# Fitting a nanobody to a SnoaL-like domain

The site on this SnoaL-like domain-containing protein poses a mixed chemical problem. Aromatic and aliphatic side chains lie among charged groups and proline-rich loops, so a binder must cover greasy surface without stranding the polar groups beside it.

Target: MTRSPADLMRVNLLEVFNEPDPVRRAAVIAENYAEDVVWHEPDRVNHGRTEFVRRAAELLAETPDWAFRPAGPASGLDDIGHLGFEFGPVGRPPVVTGMDIARTDNGVIVELYTIVTEAPQP

Starting nanobody: QVQLVESGGGLVQPGRSLRLSCAASGYDASYLSIAWYRQAPGKQRELVASILSDGKIKYADSVKGRFTISRDNGKNTVYLQMNSLKPEDTAVYYCNVVAGWYWGQGTQVTVSS

All structures and outcomes here are computed, and none is measured. Numbering is sequential along each chain, not by an antibody scheme. Each round alters the working design, the best so far, and is compared with it.

## Round 1

What does Ala29Val + Ser33Asn do in the nanobody's first binding loop, CDR1?

Prediction: Binding is improved, and both changes are carried forward. Binder position 29 has no steady target contact before or after. Ser33 hydrogen-bonds to the backbone of target Glu62, whereas Asn33 only grazes target Glu62, Thr63, Pro64 and Trp66. These contacts do not explain the gain, and neither change can be credited alone.

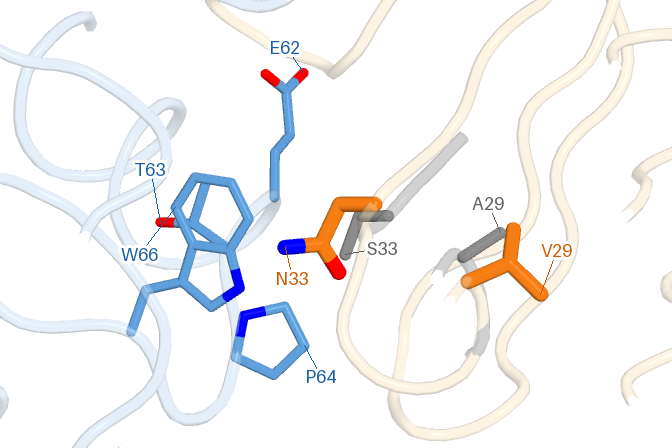
Ser33Asn + Ala29Val near target Glu62, Thr63, Pro64 and Trp66, with old side chains gray, new ones orange and target residues blue. Here and below, any dashes link polar atoms that lie close in one sampled model; only those that persist from model to model count as bonds in the text.

## Round 2

How does the complex respond to Asp54Phe + Tyr102Trp, in CDR2 and CDR3?

Prediction: The pair is predicted to destabilize it. Binder position 54 moves from target Pro64 to Asp65, and binder Ser53 loses its hydrogen bond to the Pro64 backbone while gaining one to Asp65. Trp102 keeps the tyrosine's contacts with target Ala119 and Gln121 and adds Val116, Thr117 and Glu118. Wider coverage need not mean a better fit.

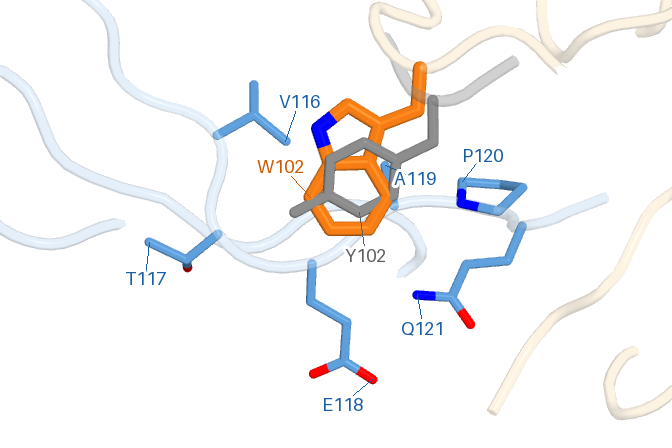
Tyr102Trp beside target Val116 through Gln121.

## Round 3

What follows from Leu32Trp in CDR1?

Prediction: Predicted affinity falls sharply. Binder Leu32 rests against target Val95, but the tryptophan variant cannot be placed reliably, so its contacts are unknown. A rigid indole may not fit the space that suits leucine.

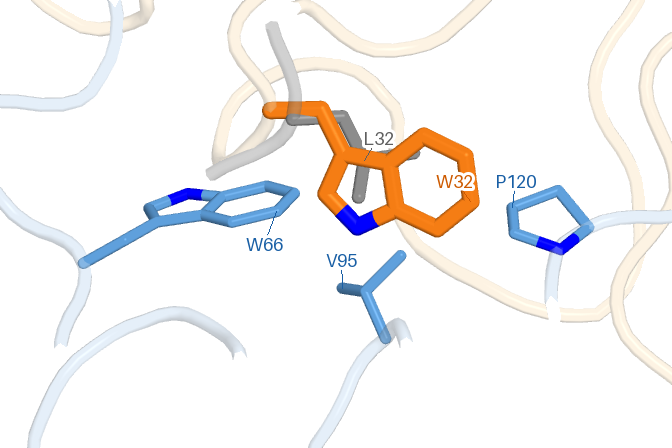
Leu32Trp with target Trp66, Val95 and Pro120.

## Round 4

What is the effect of Tyr27Phe, which removes a hydroxyl from CDR1?

Prediction: Predicted binding is much weaker. Both rings lie against target Pro89, Pro93 and Val95, but only tyrosine hydrogen-bonds to the Pro93 backbone. The hydroxyl probably fixes the ring in place on this nonpolar patch. Contacts between binder CDR2 and target Pro64 also slip.

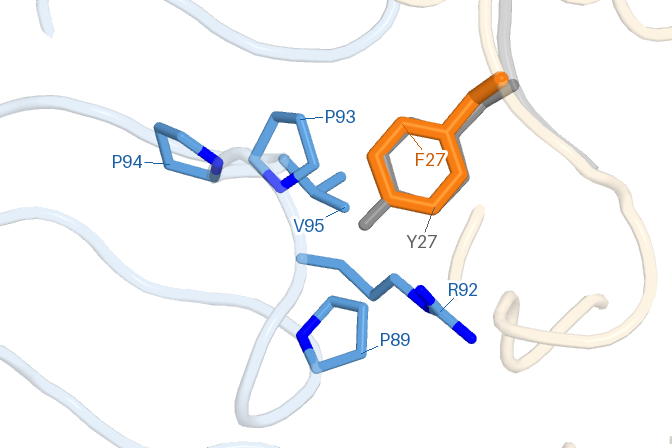
Tyr27Phe among target Pro89, Arg92, Pro93, Pro94 and Val95.

## Round 5

Where does Asn33Ser + Val98Ile leave the design?

Prediction: Predicted binding is essentially unchanged, and the working design stays. Binder Ser33 regains its hydrogen bond to the target Glu62 backbone, while Ile98 in CDR3 touches Glu62 just as valine does. Both swaps may be tolerated, or their effects may cancel.

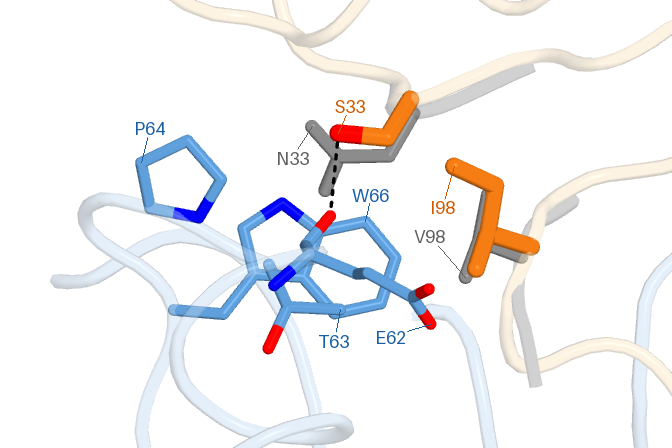
Asn33Ser + Val98Ile near target Glu62, Thr63, Pro64 and Trp66.

## Round 6

What happens with Ala99Asn in CDR3?

Prediction: This change is predicted to stabilize the complex, and it joins the working design. Binder Ala99 only brushes target Leu59, whereas Asn99 hydrogen-bonds through its own backbone to target Arg55. Elsewhere, binder Gln3, Val5 and Asn33 gain contacts with target Gln121, Pro122 and Thr63, respectively. Since alanine has the same backbone, asparagine probably helps by altering how the loop sits.

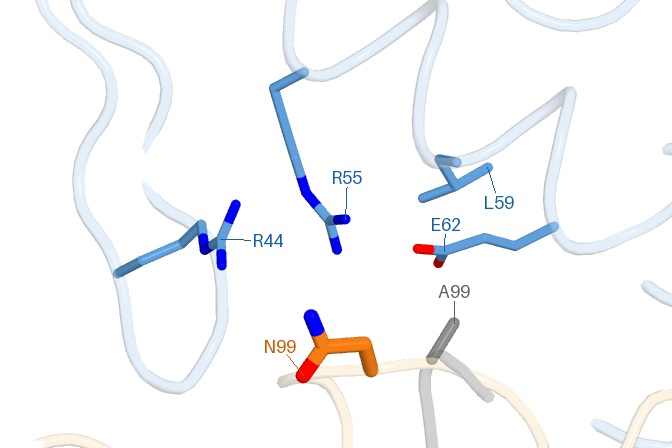
Ala99Asn with target Arg44, Arg55, Leu59 and Glu62.

## Round 7

How does Tyr27Glu, which puts an acid in CDR1, fare?

Prediction: It is predicted to impair binding severely. Binder Glu27 forms a salt bridge with target Arg92, but gives up the ring's packing on Pro89, Pro93 and Val95 and the hydrogen bond to Pro93. An ion pair competing with water is probably poor payment for those losses.

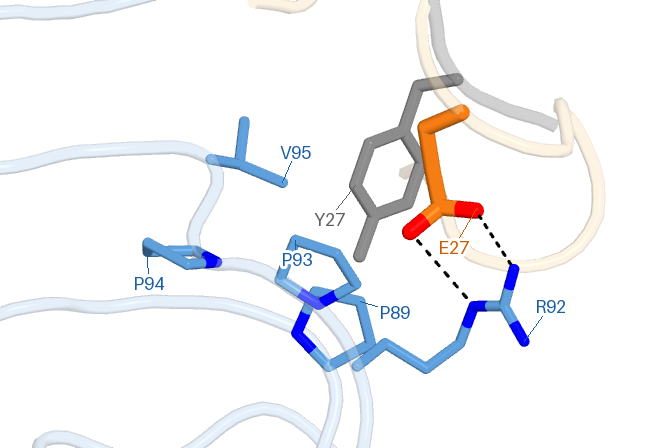
Tyr27Glu beside target Pro89, Arg92, Pro93, Pro94 and Val95.

## Round 8

What does Tyr31Trp + Asn33Gly do in CDR1?

Prediction: Predicted affinity drops steeply. Binder Trp31 keeps the backbone hydrogen bond to target Trp66 and the packing on Pro89 and Arg92, but lacks the tyrosine's hydrogen bond to Arg92. Gly33, with no side chain, loses the asparagine's contacts with target Glu62, Thr63 and Pro64. Either loss could matter.

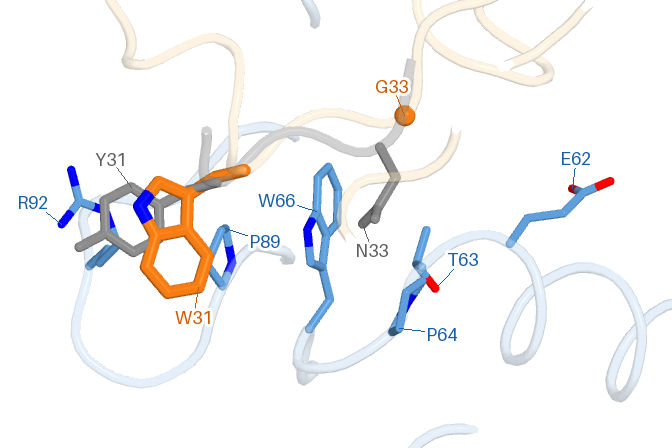
Tyr31Trp + Asn33Gly with target Glu62, Thr63, Pro64, Trp66, Pro89 and Arg92.

## Round 9

What comes of Asn33Asp + Tyr102Pro?

Prediction: Predicted binding is greatly reduced, and no trustworthy arrangement of the complex emerges. In the working design, binder Asn33 touches target Glu62, Thr63 and Pro64, and Tyr102 touches Ala119 and Pro120. Aspartate might be repelled by Glu62, and proline might distort CDR3, but both explanations are conjecture.

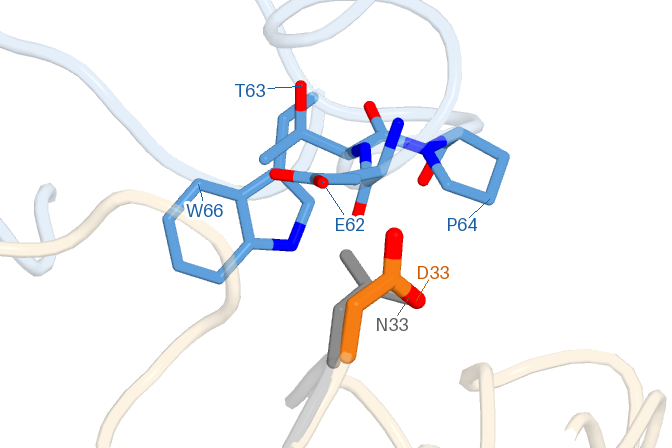
Asn33Asp, with the variant laid onto the earlier design's pose, near target Glu62, Thr63, Pro64 and Trp66.

## Round 10

How does Tyr27Arg, a positive charge in CDR1, affect the complex?

Prediction: It is predicted to destabilize the complex greatly. Where the variant sits is uncertain, so no new contacts can be assigned. Arginine lacks the phenol that fits target Pro89, Pro93 and Val95, and could repel target Arg92. Together with phenylalanine and glutamate, it suggests that binder position 27 needs both ring and hydroxyl.

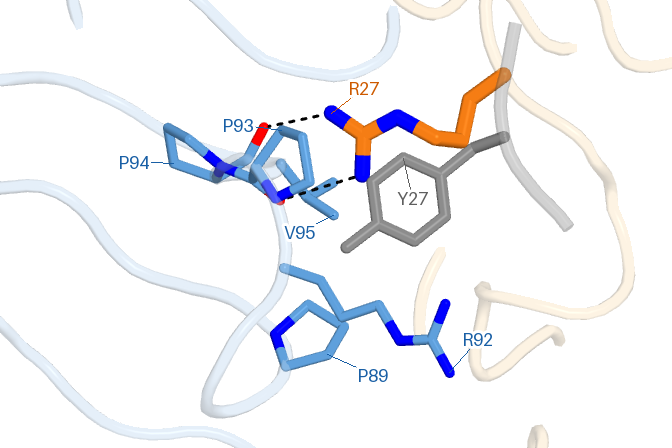
Tyr27Arg near target Pro89, Arg92, Pro93, Pro94 and Val95.

## Round 11

What results from Tyr31Glu + Tyr102Leu?

Prediction: The pair is predicted to impair binding heavily. Binder Glu31 makes a salt bridge with target Arg92, but loses the packing on Pro89 and the backbone hydrogen bond to Trp66. Leu102 contacts target Val96 instead of Ala119 and Pro120, and binder Gln1 and Val2 lose their hold on target Pro120 and Gln121. With several regions shifting, neither change can be singled out.

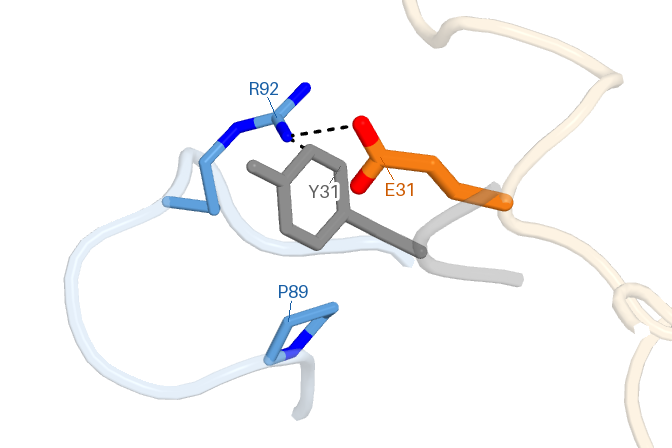
Tyr31Glu beside target Pro89 and Arg92.

## Round 12

How does Val98Phe + Trp101Tyr play out in CDR3?

Prediction: Predicted binding is weaker. Binder Trp101 hydrogen-bonds to target Glu41 and nestles among Pro42, Leu59, Phe68, Phe85, Val96, Thr114 and Val116. Of these, Tyr101 keeps only Pro42 and Val116, while binder position 98 shifts from target Phe87 to Glu62. The smaller ring probably underfills the pocket, though Phe98 may share the cost.

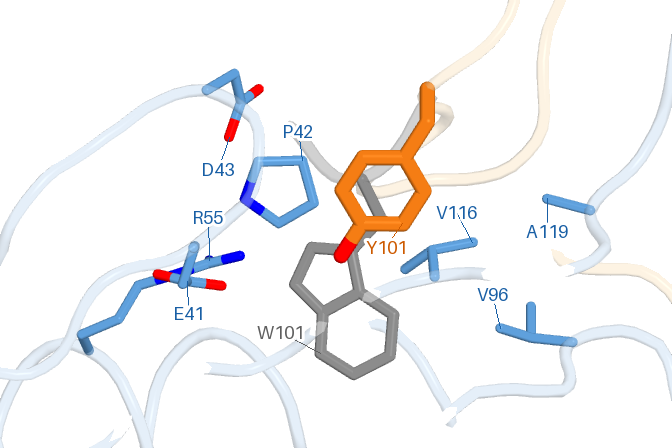
Trp101Tyr with target Glu41, Pro42, Asp43, Arg55, Val96, Val116 and Ala119.

## Round 13

What is the outcome of Leu52Ile + Gly100Asn, in CDR2 and CDR3?

Prediction: Predicted affinity falls a long way. Binder Ile52 keeps the leucine's contact with target Pro64 but loses Glu62. Gly100 makes a backbone-to-backbone hydrogen bond with target Asp43, whereas Asn100 lies against Pro120 and hydrogen-bonds to its backbone. The switch of partners suggests that CDR3 is displaced, although the two changes are not separated.

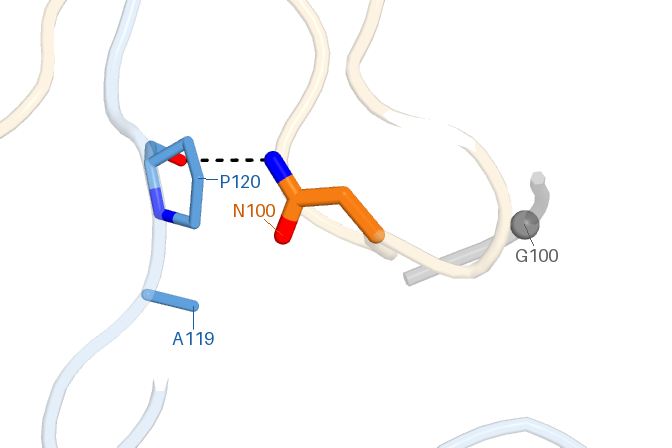
Gly100Asn, with the old binder laid onto the new pose, near target Ala119 and Pro120.

## Round 14

What does Gly100Pro do in CDR3?

Prediction: Predicted binding is far weaker. The binder's backbone hydrogen bond to target Asp43 disappears, and Pro100 makes only glancing contact there. Proline has no amide hydrogen and a restricted backbone. Since the asparagine variant also loses this bond, the loop may need glycine's small size or flexibility.

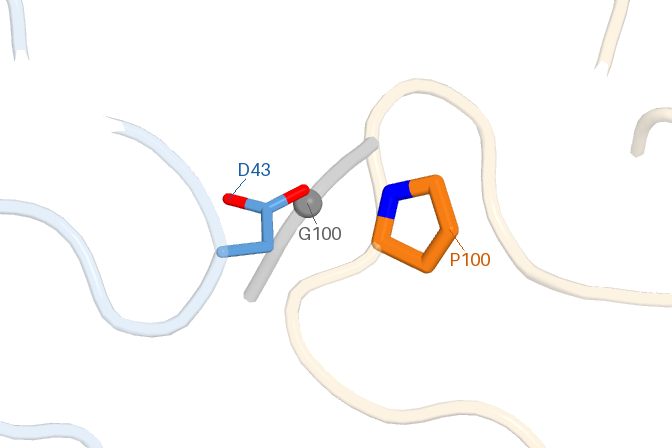
Gly100Pro next to target Asp43.

## Round 15

How does the design respond to Asn33Tyr + Trp101Ile?

Prediction: Predicted binding is sharply reduced. Binder Tyr33 keeps the asparagine's contacts, reaches target Trp66 and hydrogen-bonds to the Asp65 backbone. Ile101 retains only target Pro42 and Val116, losing the Glu41 hydrogen bond and the rest of the pocket. As with tyrosine at 101, poor filling is a plausible cause, but Tyr33 may contribute.

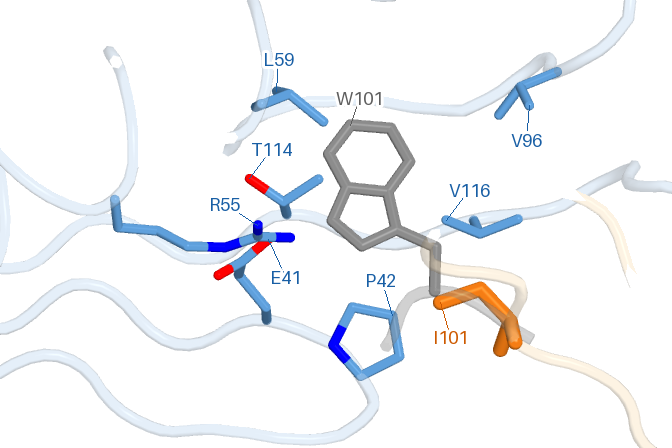
Trp101Ile with target Glu41, Pro42, Arg55, Leu59, Val96, Thr114 and Val116.

## Round 16

What follows from Leu32Ile, a swap of isomers in CDR1?

Prediction: The swap is predicted to destabilize the complex markedly. Binder Leu32 packs against target Trp66 and Val95, while Ile32 just skims Trp66. Neighbouring binder Asn33 also loses target Thr63 and Pro64. Isoleucine branches closer to the backbone, and with the tryptophan result this suggests that shape matters beyond hydrophobicity.

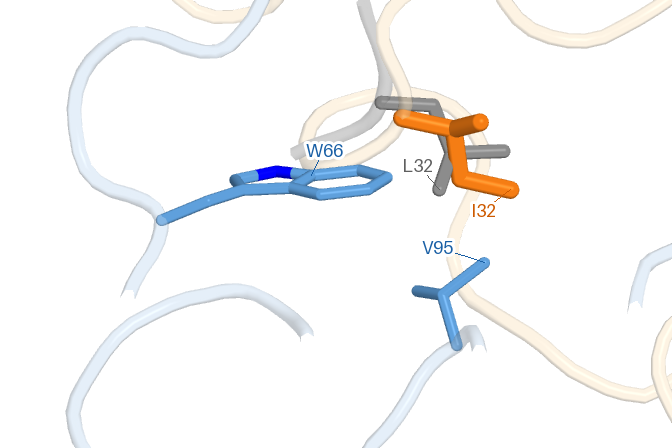
Leu32Ile beside target Trp66 and Val95.

## What this target wants

The best design overall comes from round 6 and carries Ala29Val + Ser33Asn + Ala99Asn. Its predicted binding is much stronger than the starting nanobody's, and its interface is modelled with confidence.

Final nanobody: QVQLVESGGGLVQPGRSLRLSCAASGYDVSYLNIAWYRQAPGKQRELVASILSDGKIKYADSVKGRFTISRDNGKNTVYLQMNSLKPEDTAVYYCNVVNGWYWGQGTQVTVSS

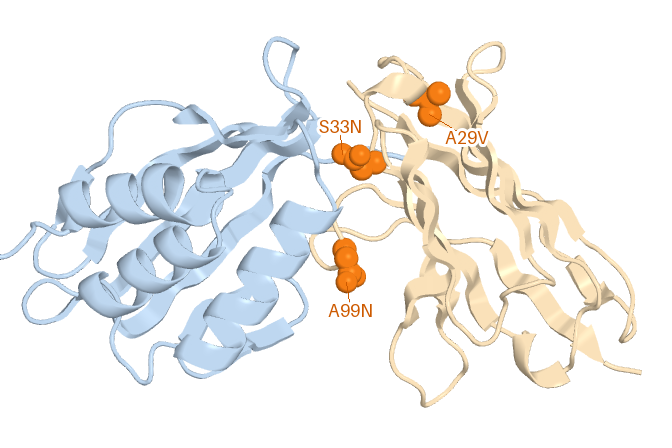
The whole final complex, with the target pale blue, the binder pale orange and side chains that differ from the start as orange spheres.

In CDR1, the predictions favor Tyr27, with its ring on target Pro89, Pro93 and Val95 and its hydroxyl bonded to the Pro93 backbone, and Leu32 against target Trp66 and Val95. In CDR3 they favor Asn99, whose backbone meets target Arg55, and Gly100, whose backbone meets Asp43. Changes made singly support each of these.

Paired changes give less direct support to binder Trp101, which fills the hydrophobic pocket and bonds to target Glu41, to Tyr31 beside target Arg92, and to Tyr102 on target Ala119 and Pro120. A small, neutral polar residue appears to suit binder position 33. The binder's N-terminal framework also grips target Pro120 through Pro122, and binder Arg45 and Trp103 engage target Asp43, though none of these binder residues is varied.

The predictions argue against trading the CDR1 tyrosines for charges, even when a salt bridge forms. They also disfavor removing the hydroxyl at binder position 27, reshaping the leucine at 32, replacing the glycine at 100 or shrinking the tryptophan at 101.